User: The target is the ribonuclease VapC from Hyphomicrobiales, possibly just one domain of it, and the design is an 89-residue minibinder.

Target: MRALFDVNALIALFTPDHPRADQTHQWLQQHEESGWATFPLTENGFVRVTSQPSFPQFRPIRDAVSMLDNAIKAGHHAFWPDNISITDAGLFDHAKLHGHRQITDAYLLALAVRNGGRLVTFDKRMTIESVRDAKQDHLIILG

Starting binder: DDDDDDDDDDRRRRRRSRKMLDYAEAELEREEERLRRRGGDDPPRPSRLAAALSLIKMYIVIALSFGDSRSPLARRVIEWFEEVKRRLQ

Co-folded model of the target and the binder:
């Protein structure tokens, strides 16, 4: 199953000095046939965060874009369109969304399930219960 | 009329980048050709080797986007590549 990294995991993947870089690299190495995915929000989020001057491994916007583009072109990558809605009761069990801070993570998991992939995140609080059809193997929590 | 905006770290980084990418791409093409010849008439699925080599290419791109402090990642990528070759031989 192809891996959608959330923005924080994607940053760790692309930042060798990140405290979780080795863990993220090792996971992907152990699942090397999976490939990886992005969609508009993770791409935009990666560029925005890593191009902030306060980011420890800051890069100008054009360098952040070039790094991401070159990694995408290296292969085994899929771009997933932003084509689901948080309002879709067929995709989400809204009664199981227990906090406003989990909305984006639930959306990412549902997008991954729809595309036959899985979400990779560092958030130990993330669960599958708010996303219909999600199974445990659709959610990878690192660290 | 050489481009002088690459004189220092950018120029060295790009040259190392190109060399490492060329190496990884040559290995990928060689393994993909070998798999096609062994597969006969069947259209090849992405092999585990081809998937692994594509991922190694991504890591080379990531490593070469960083300047002077990338040697630990480069070592990991090289070790990983050699492991992949051993697994399939």
């Amino acid at each position: 199953m192809r891996a959608l990294f959330d923005v924080n995991a994607l940053i760790a993947l692309f930042t060798p000095d990140h405290p979780r870089a080795d863990q993220t690299h090792q996971w992907l190495q152990q699942h090397e046939e999976s490939g990886w995915a992005t969609f508009p929000l993770t791409e935009n989020g990666f560029v925005r965060v890593t191009s902030q001057p306060s980011f420890p491994q800051f890069r100008p916007i054009r360098d952040a874009v070039s790094m991401l583009d070159n990694a995408i072109k290296a292969g085994h990558h899929a771009f997933w369109p932003d084509n689901i809605s948080i309002t879709d009761a067929g995709l989400f069990d809204h009664a199981k969304l227990h906090g406003h801070r989990q909305i984006t993570d639930a959306y990412l998991l549902a997008l991954a399930v729809r595309n036959g992939g899985r979400l990779v995140t560092f958030d130990k609080r993330m669960t599958i219960e708010s996303v219909r059809d999600a199974k445990q193997d659709h959610l990878i929590i690192l660290g | 009329d050489d481009d002088d905006d690459d004189d220092d770290d950018d120029r060295r980084r790009r040259r190392r980048s190109r060399k490492m990418l060329d190496y990884a791409e040559a290995e990928l093409e060689r393994e993909e050709e070998r798999l096609r010849r062994r597969g006969g008439d069947d259209p090849p699925r992405p092999s585990r080797l081809a998937a692994a080599l594509s991922l190694i290419k991504m890591y080379i791109v990531i490593a070469l986007s960083f300047g002077d402090s990338r040697s630990p990642l480069a070592r990991r990528v090289i070790e990983w590549f050699e492991e992949v070759k051993r697994r399939l031989q």

Where do they meet?

Model: The target offers a hydrophobic patch around L13, F14, L28 and W36. It is bordered by the loop carrying P16, a polar helix face from D22 to Q29, acidic E32 and E33, and the stretch from M67 to H76. The binder covers this site with its second and third helices. All structures and affinity effects here are computed, and none has been tested experimentally.

User: Each round's swaps are made on the incumbent, the best binder so far. What does A52→K + V61→T + F66→L do?

Model: It is expected to reduce affinity. Originally, A52 lies against target E32, V61 against target N70, and F66 against target F14, T15, P16, R59 and M67. The variant has no reliable placement, so its contacts are unknown and no single swap can be blamed.

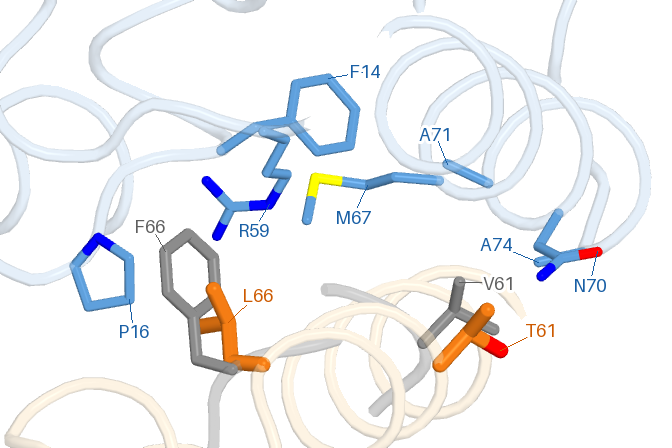
F66→L and V61→T near target F14, P16, M67 and N70, with old side chains gray, new ones orange and target residues blue. Dashes in these pictures mark polar contacts in a single prediction; the description keeps to bonds found in a majority of the models.

User: How about L55→Y + R87→H?

Model: Affinity is expected to fall. L55 rests on target L28 and E32, while R87 forms a salt bridge with that glutamate. The new arrangement is uncertain, but tyrosine may crowd the leucine's space, and a shorter, mostly neutral histidine is a poor substitute in an ion pair.

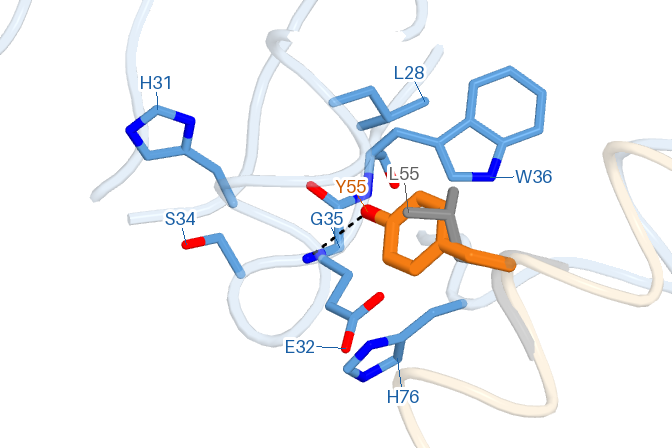
L55→Y beside target L28, E32 and W36.

User: And Y59→V + R87→F?

Model: This pair is also expected to reduce affinity. Binder Y59 touches target L13, H25 and L28, which valine may be too short to reach, and phenylalanine cannot replace R87's salt bridge to target E32. Both explanations are inferences, since the variant has no dependable fit.

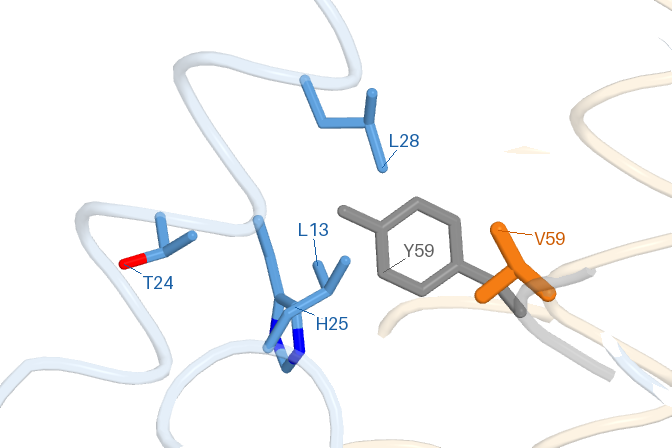
Y59→V with target L13, H25 and L28.

User: What comes of R48→Y + L55→N + V84→I?

Model: Weaker binding is predicted. The swaps remove the charge that pairs R48 with target E33 and put a polar amide where L55 meets target L28. V84 only grazes target E32. Either of the first two changes could be costly, though the new contacts are unresolved.

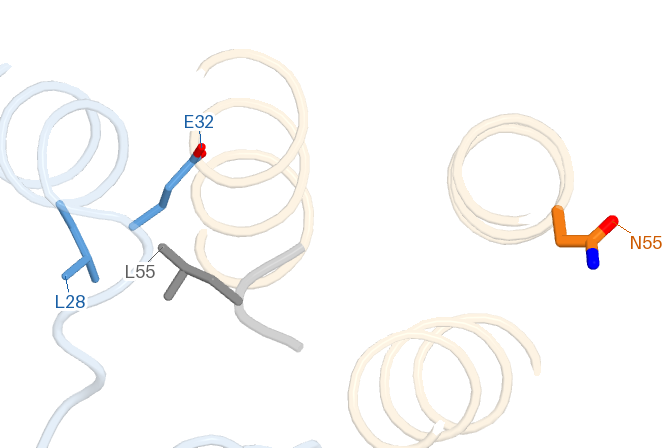
L55→N near target L28 and E32, with the variant overlaid on the incumbent's pose.

User: What about R48→K + Y59→N?

Model: The expected effect is lower affinity, again without a trustworthy placement. Lysine keeps the charge that R48 offers target E33. That casts some suspicion on N59, which is small and polar for a spot beside target L13 and L28, but the swaps are not separated.

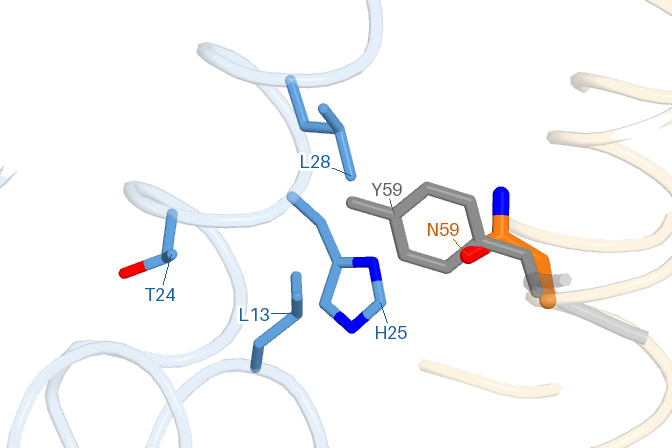
Y59→N beside target L13, H25 and L28.

User: What does S54→Q do alone?

Model: It is expected to leave affinity about the same. Serine touches target G75, whereas the longer glutamine reaches target H76. Binder R76 also picks up target H25. These shifts bring no clear advantage, so the starting design remains the incumbent.

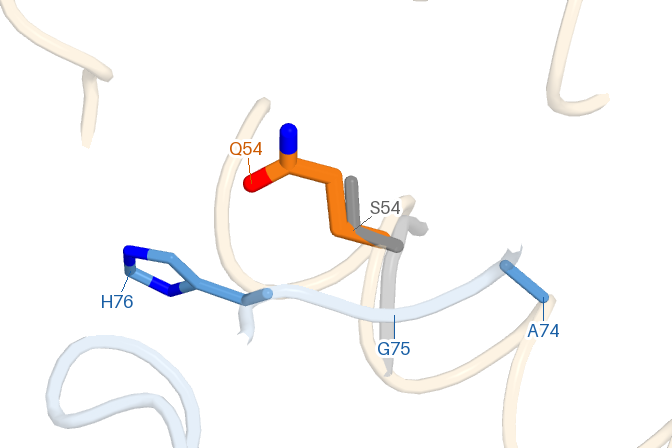
S54→Q next to target A74, G75 and H76.

User: How does V61→I + P72→K + R76→F fare?

Model: It is expected to enhance affinity and becomes the incumbent. I61 keeps valine's contact with target N70. P72 has no steady partner, but K72 forms a salt bridge with target D22, taking over from R76. Meanwhile, F76 lies along target H25, Q26 and Q29. The likely benefit is keeping an ion pair while adding a broad ring against the helix face, although no swap is isolated.

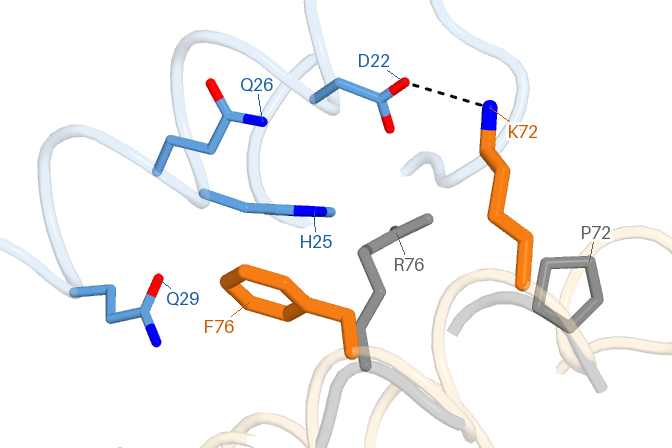
R76→F and P72→K with target D22, H25, Q26 and Q29.

User: What happens with S54→D + I62→T?

Model: A large drop in affinity is expected. In the incumbent, S54 touches target G75 and I62 meets target F14. The variant cannot be placed with confidence. Threonine may cover that phenyl ring poorly, and aspartate may be costly to shield from water.

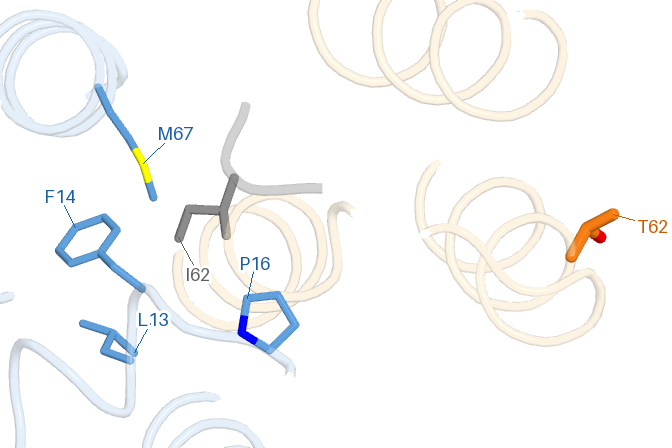
I62→T near target L13, F14 and M67, with the variant superimposed on the incumbent's pose.

User: And W80→Y?

Model: This swap is expected to enhance affinity, so it carries forward. Like tryptophan, tyrosine rests against target Q29 and hydrogen-bonds to target E32. Nearby, binder Y59 gains a hydrogen bond to the backbone of target H25 but loses target L13 and L28, and binder A52 leaves target E32. The smaller ring may let the helices settle differently, though these mixed changes do not fully explain the gain.

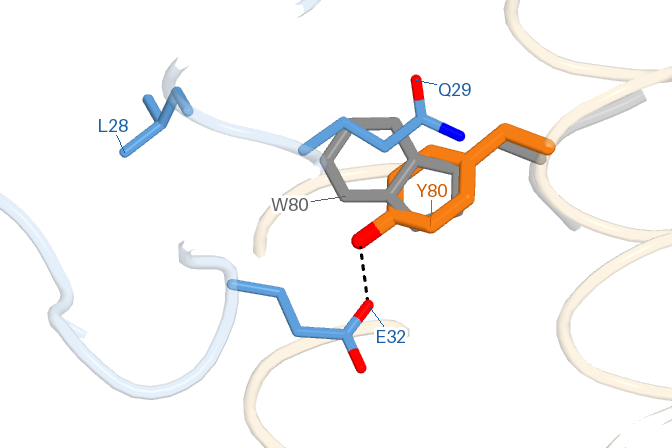
W80→Y beside target L28, Q29 and E32.

User: What is the effect of K57→Q + R70→K + L73→T?

Model: It is expected to reduce affinity sharply, and no convincing arrangement emerges. Binder K57 touches target A74, binder R70 has no steady partner, and L73 spans target P16 and H25. Threonine, shorter and branched near the backbone, may fail to span those rings, but the other swaps could contribute.

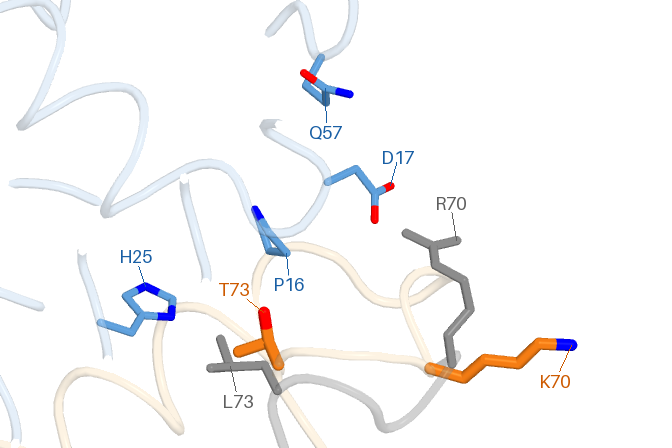
L73→T and R70→K near target P16, D17 and H25.

User: What about Y59→P + L73→K?

Model: Much weaker binding is predicted. Proline cannot supply Y59's hydrogen bond to target H25 and tends to disrupt a helix. Lysine brings a charge to where L73 sits between target P16 and H25. Either could matter, and the variant's position is too uncertain to tell.

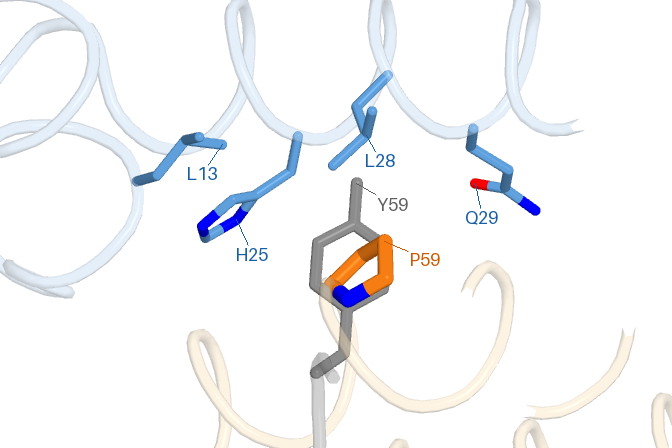
Y59→P with target L13, H25, L28 and Q29.

User: How does F66→N do?

Model: Affinity is expected to rise, making this the new incumbent. F66 lies against target P16, Q57, R59 and M67. Asparagine keeps the P16 contact and hydrogen-bonds to target R59 and the backbone of target F14. Binder A52 also regains target E32. A compact amide apparently suits this spot because it satisfies polar groups that a phenyl ring can only cover.

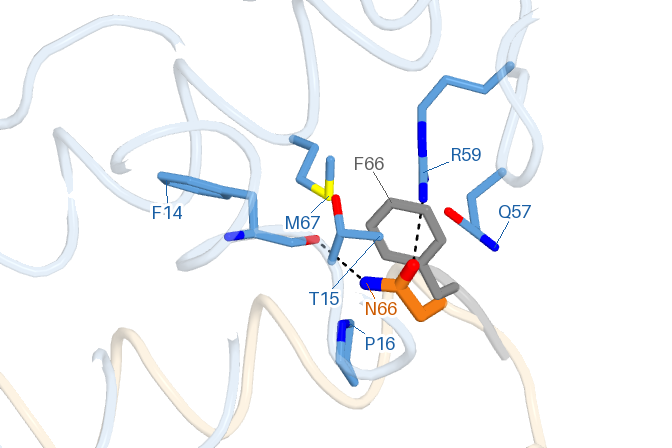
F66→N among target F14, P16, R59 and M67.

User: And P46→L + S54→Q?

Model: Together they are expected to enhance affinity, and both are kept. P46 touches target H76, while L46 has no steady partner. Q54 now reaches H76 as well as serine's partner, target G75, and binder S69 gains a hydrogen bond to target D17. Since S54→Q alone makes little difference in the starting design, the gain may depend on L46 or on the intervening swaps.

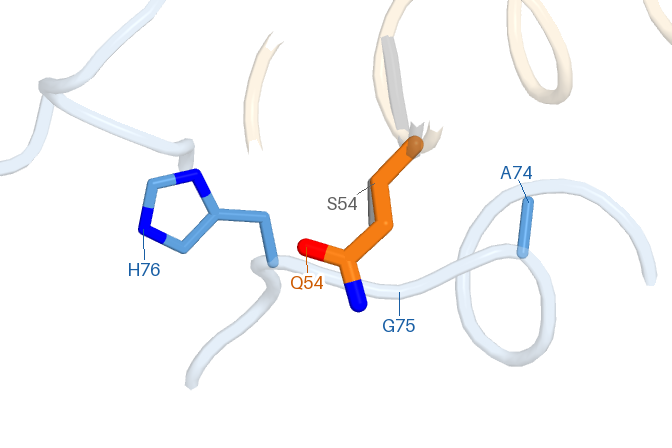
S54→Q alongside target A74, G75 and H76.

User: What does I56→L do?

Model: It is expected to reduce affinity. Neither side chain has a steady target contact, yet binder S69 loses its hydrogen bond to target D17. The effect is presumably indirect, perhaps because different branching changes how the binder's helices fit together.

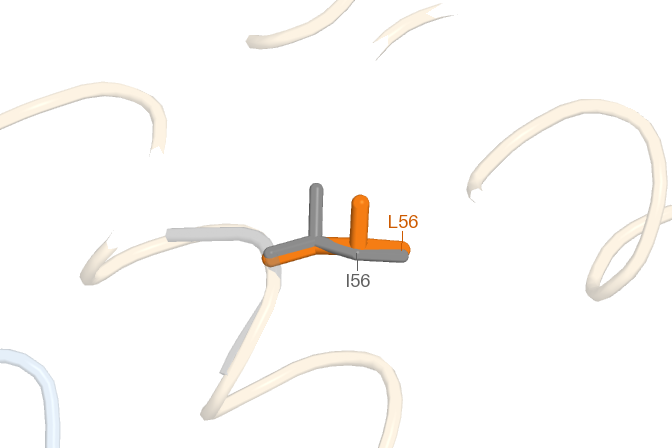
I56→L, with no target residue close enough to be drawn.

User: How about P44→E + Y59→L + E79→N?

Model: Little change in affinity is expected, and the incumbent stays. Binder positions 44 and 79 have no steady target contact before or after. L59 gives up tyrosine's hydrogen bond to target H25 and only brushes target L13 and H25, while binder I61 loses target A71. The contacts do not show why this costs so little.

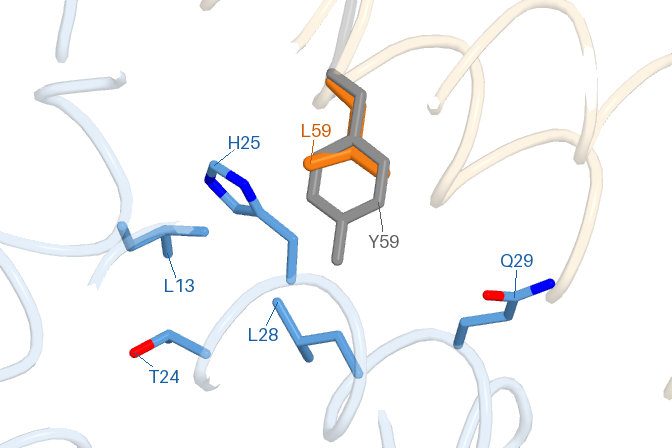
Y59→L near target L13, H25 and L28.

User: What comes of Y59→Q + N66→H + L73→I?

Model: Affinity is expected to fall steeply. Q59 shifts from target H25 to Q29. H66 touches target F14 and P16 but lacks asparagine's hydrogen bonds, and I73 loses target P16 and H25. Elsewhere, binder I62 gains target H25, but binder I61, S69 and F76 lose target A71, D17 and H25, respectively. The damage is widespread and cannot be assigned to one swap.

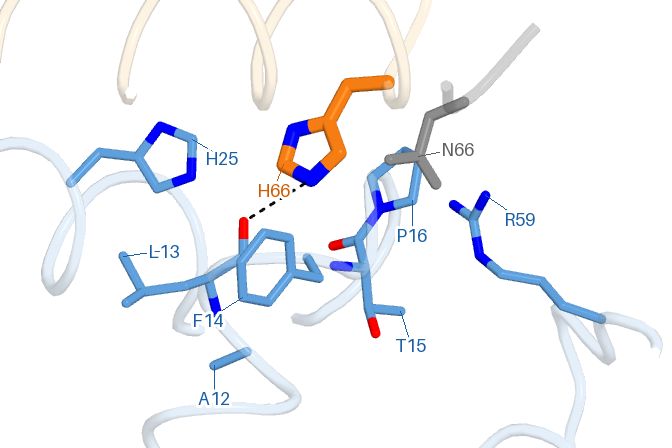
N66→H beside target F14, P16 and R59.

User: And Y59→L by itself?

Model: Predicted affinity is essentially unchanged, so the swap is not kept. Leucine again just skims target L13 and H25, the hydrogen bond to H25 disappears, and binder I61 loses target A71. That bond therefore seems dispensable, at least with a sizeable hydrophobic replacement.

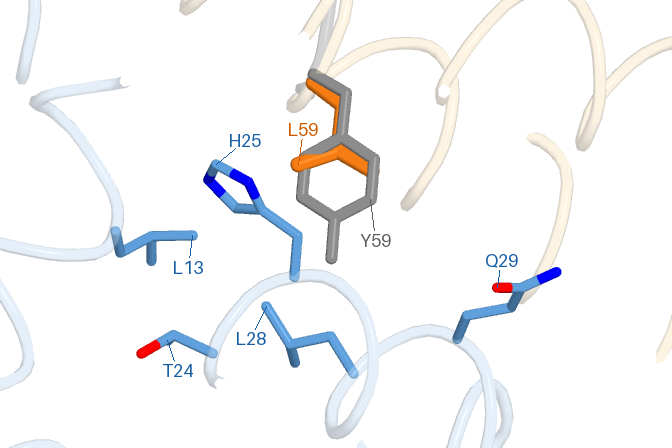
Y59→L with target L13, H25, L28 and Q29.

User: Which design is best overall?

Model: The one carrying P46→L + S54→Q + V61→I + F66→N + P72→K + R76→F + W80→Y. Its interface is confidently modeled, and it is expected to bind far more strongly than the starting design.

Final binder: DDDDDDDDDDRRRRRRSRKMLDYAEAELEREEERLRRRGGDDPPRLSRLAAALQLIKMYIIIALSNGDSRSKLARFVIEYFEEVKRRLQ

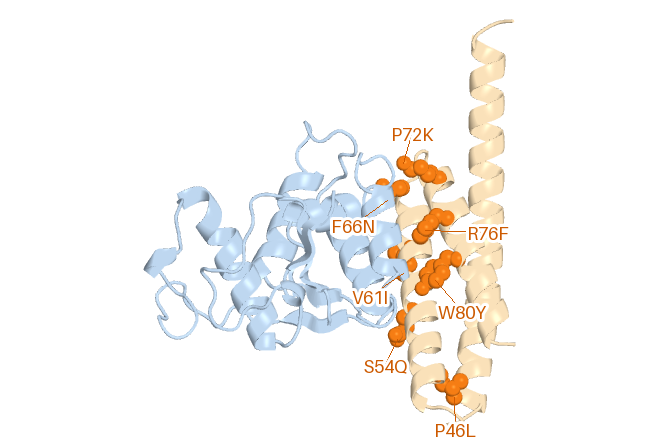
The final complex, with the target pale blue, the binder pale orange and side chains that differ from the start as orange spheres.

User: What does this target want from a binder?

Model: The predictions favor a hydrophobic center with well-matched polar edges. Binder L55, M58 and I62 cover target L13, F14, L28 and W36, with I61 against target N70 and A71, and L73 spanning target P16 and H25. Binder position 59 accepts tyrosine or leucine.

The clearest single-swap preferences are a small amide at binder 66, bonding to target R59 and the F14 backbone, and tyrosine at binder 80, beside target Q29 and E32. The favored design also has an aromatic ring at 76 along the target's H25 helix, glutamine at 54 by target G75 and H76, and positive charges at 72 and 87 for target D22 and E32.

The predictions discourage leucine in place of binder I56, even though it lacks a steady target contact. They also argue against polar replacements at binder 55, 62 and 73, a short side chain or proline at 59, and losing the charge at 87, though those warnings come only from combined swaps.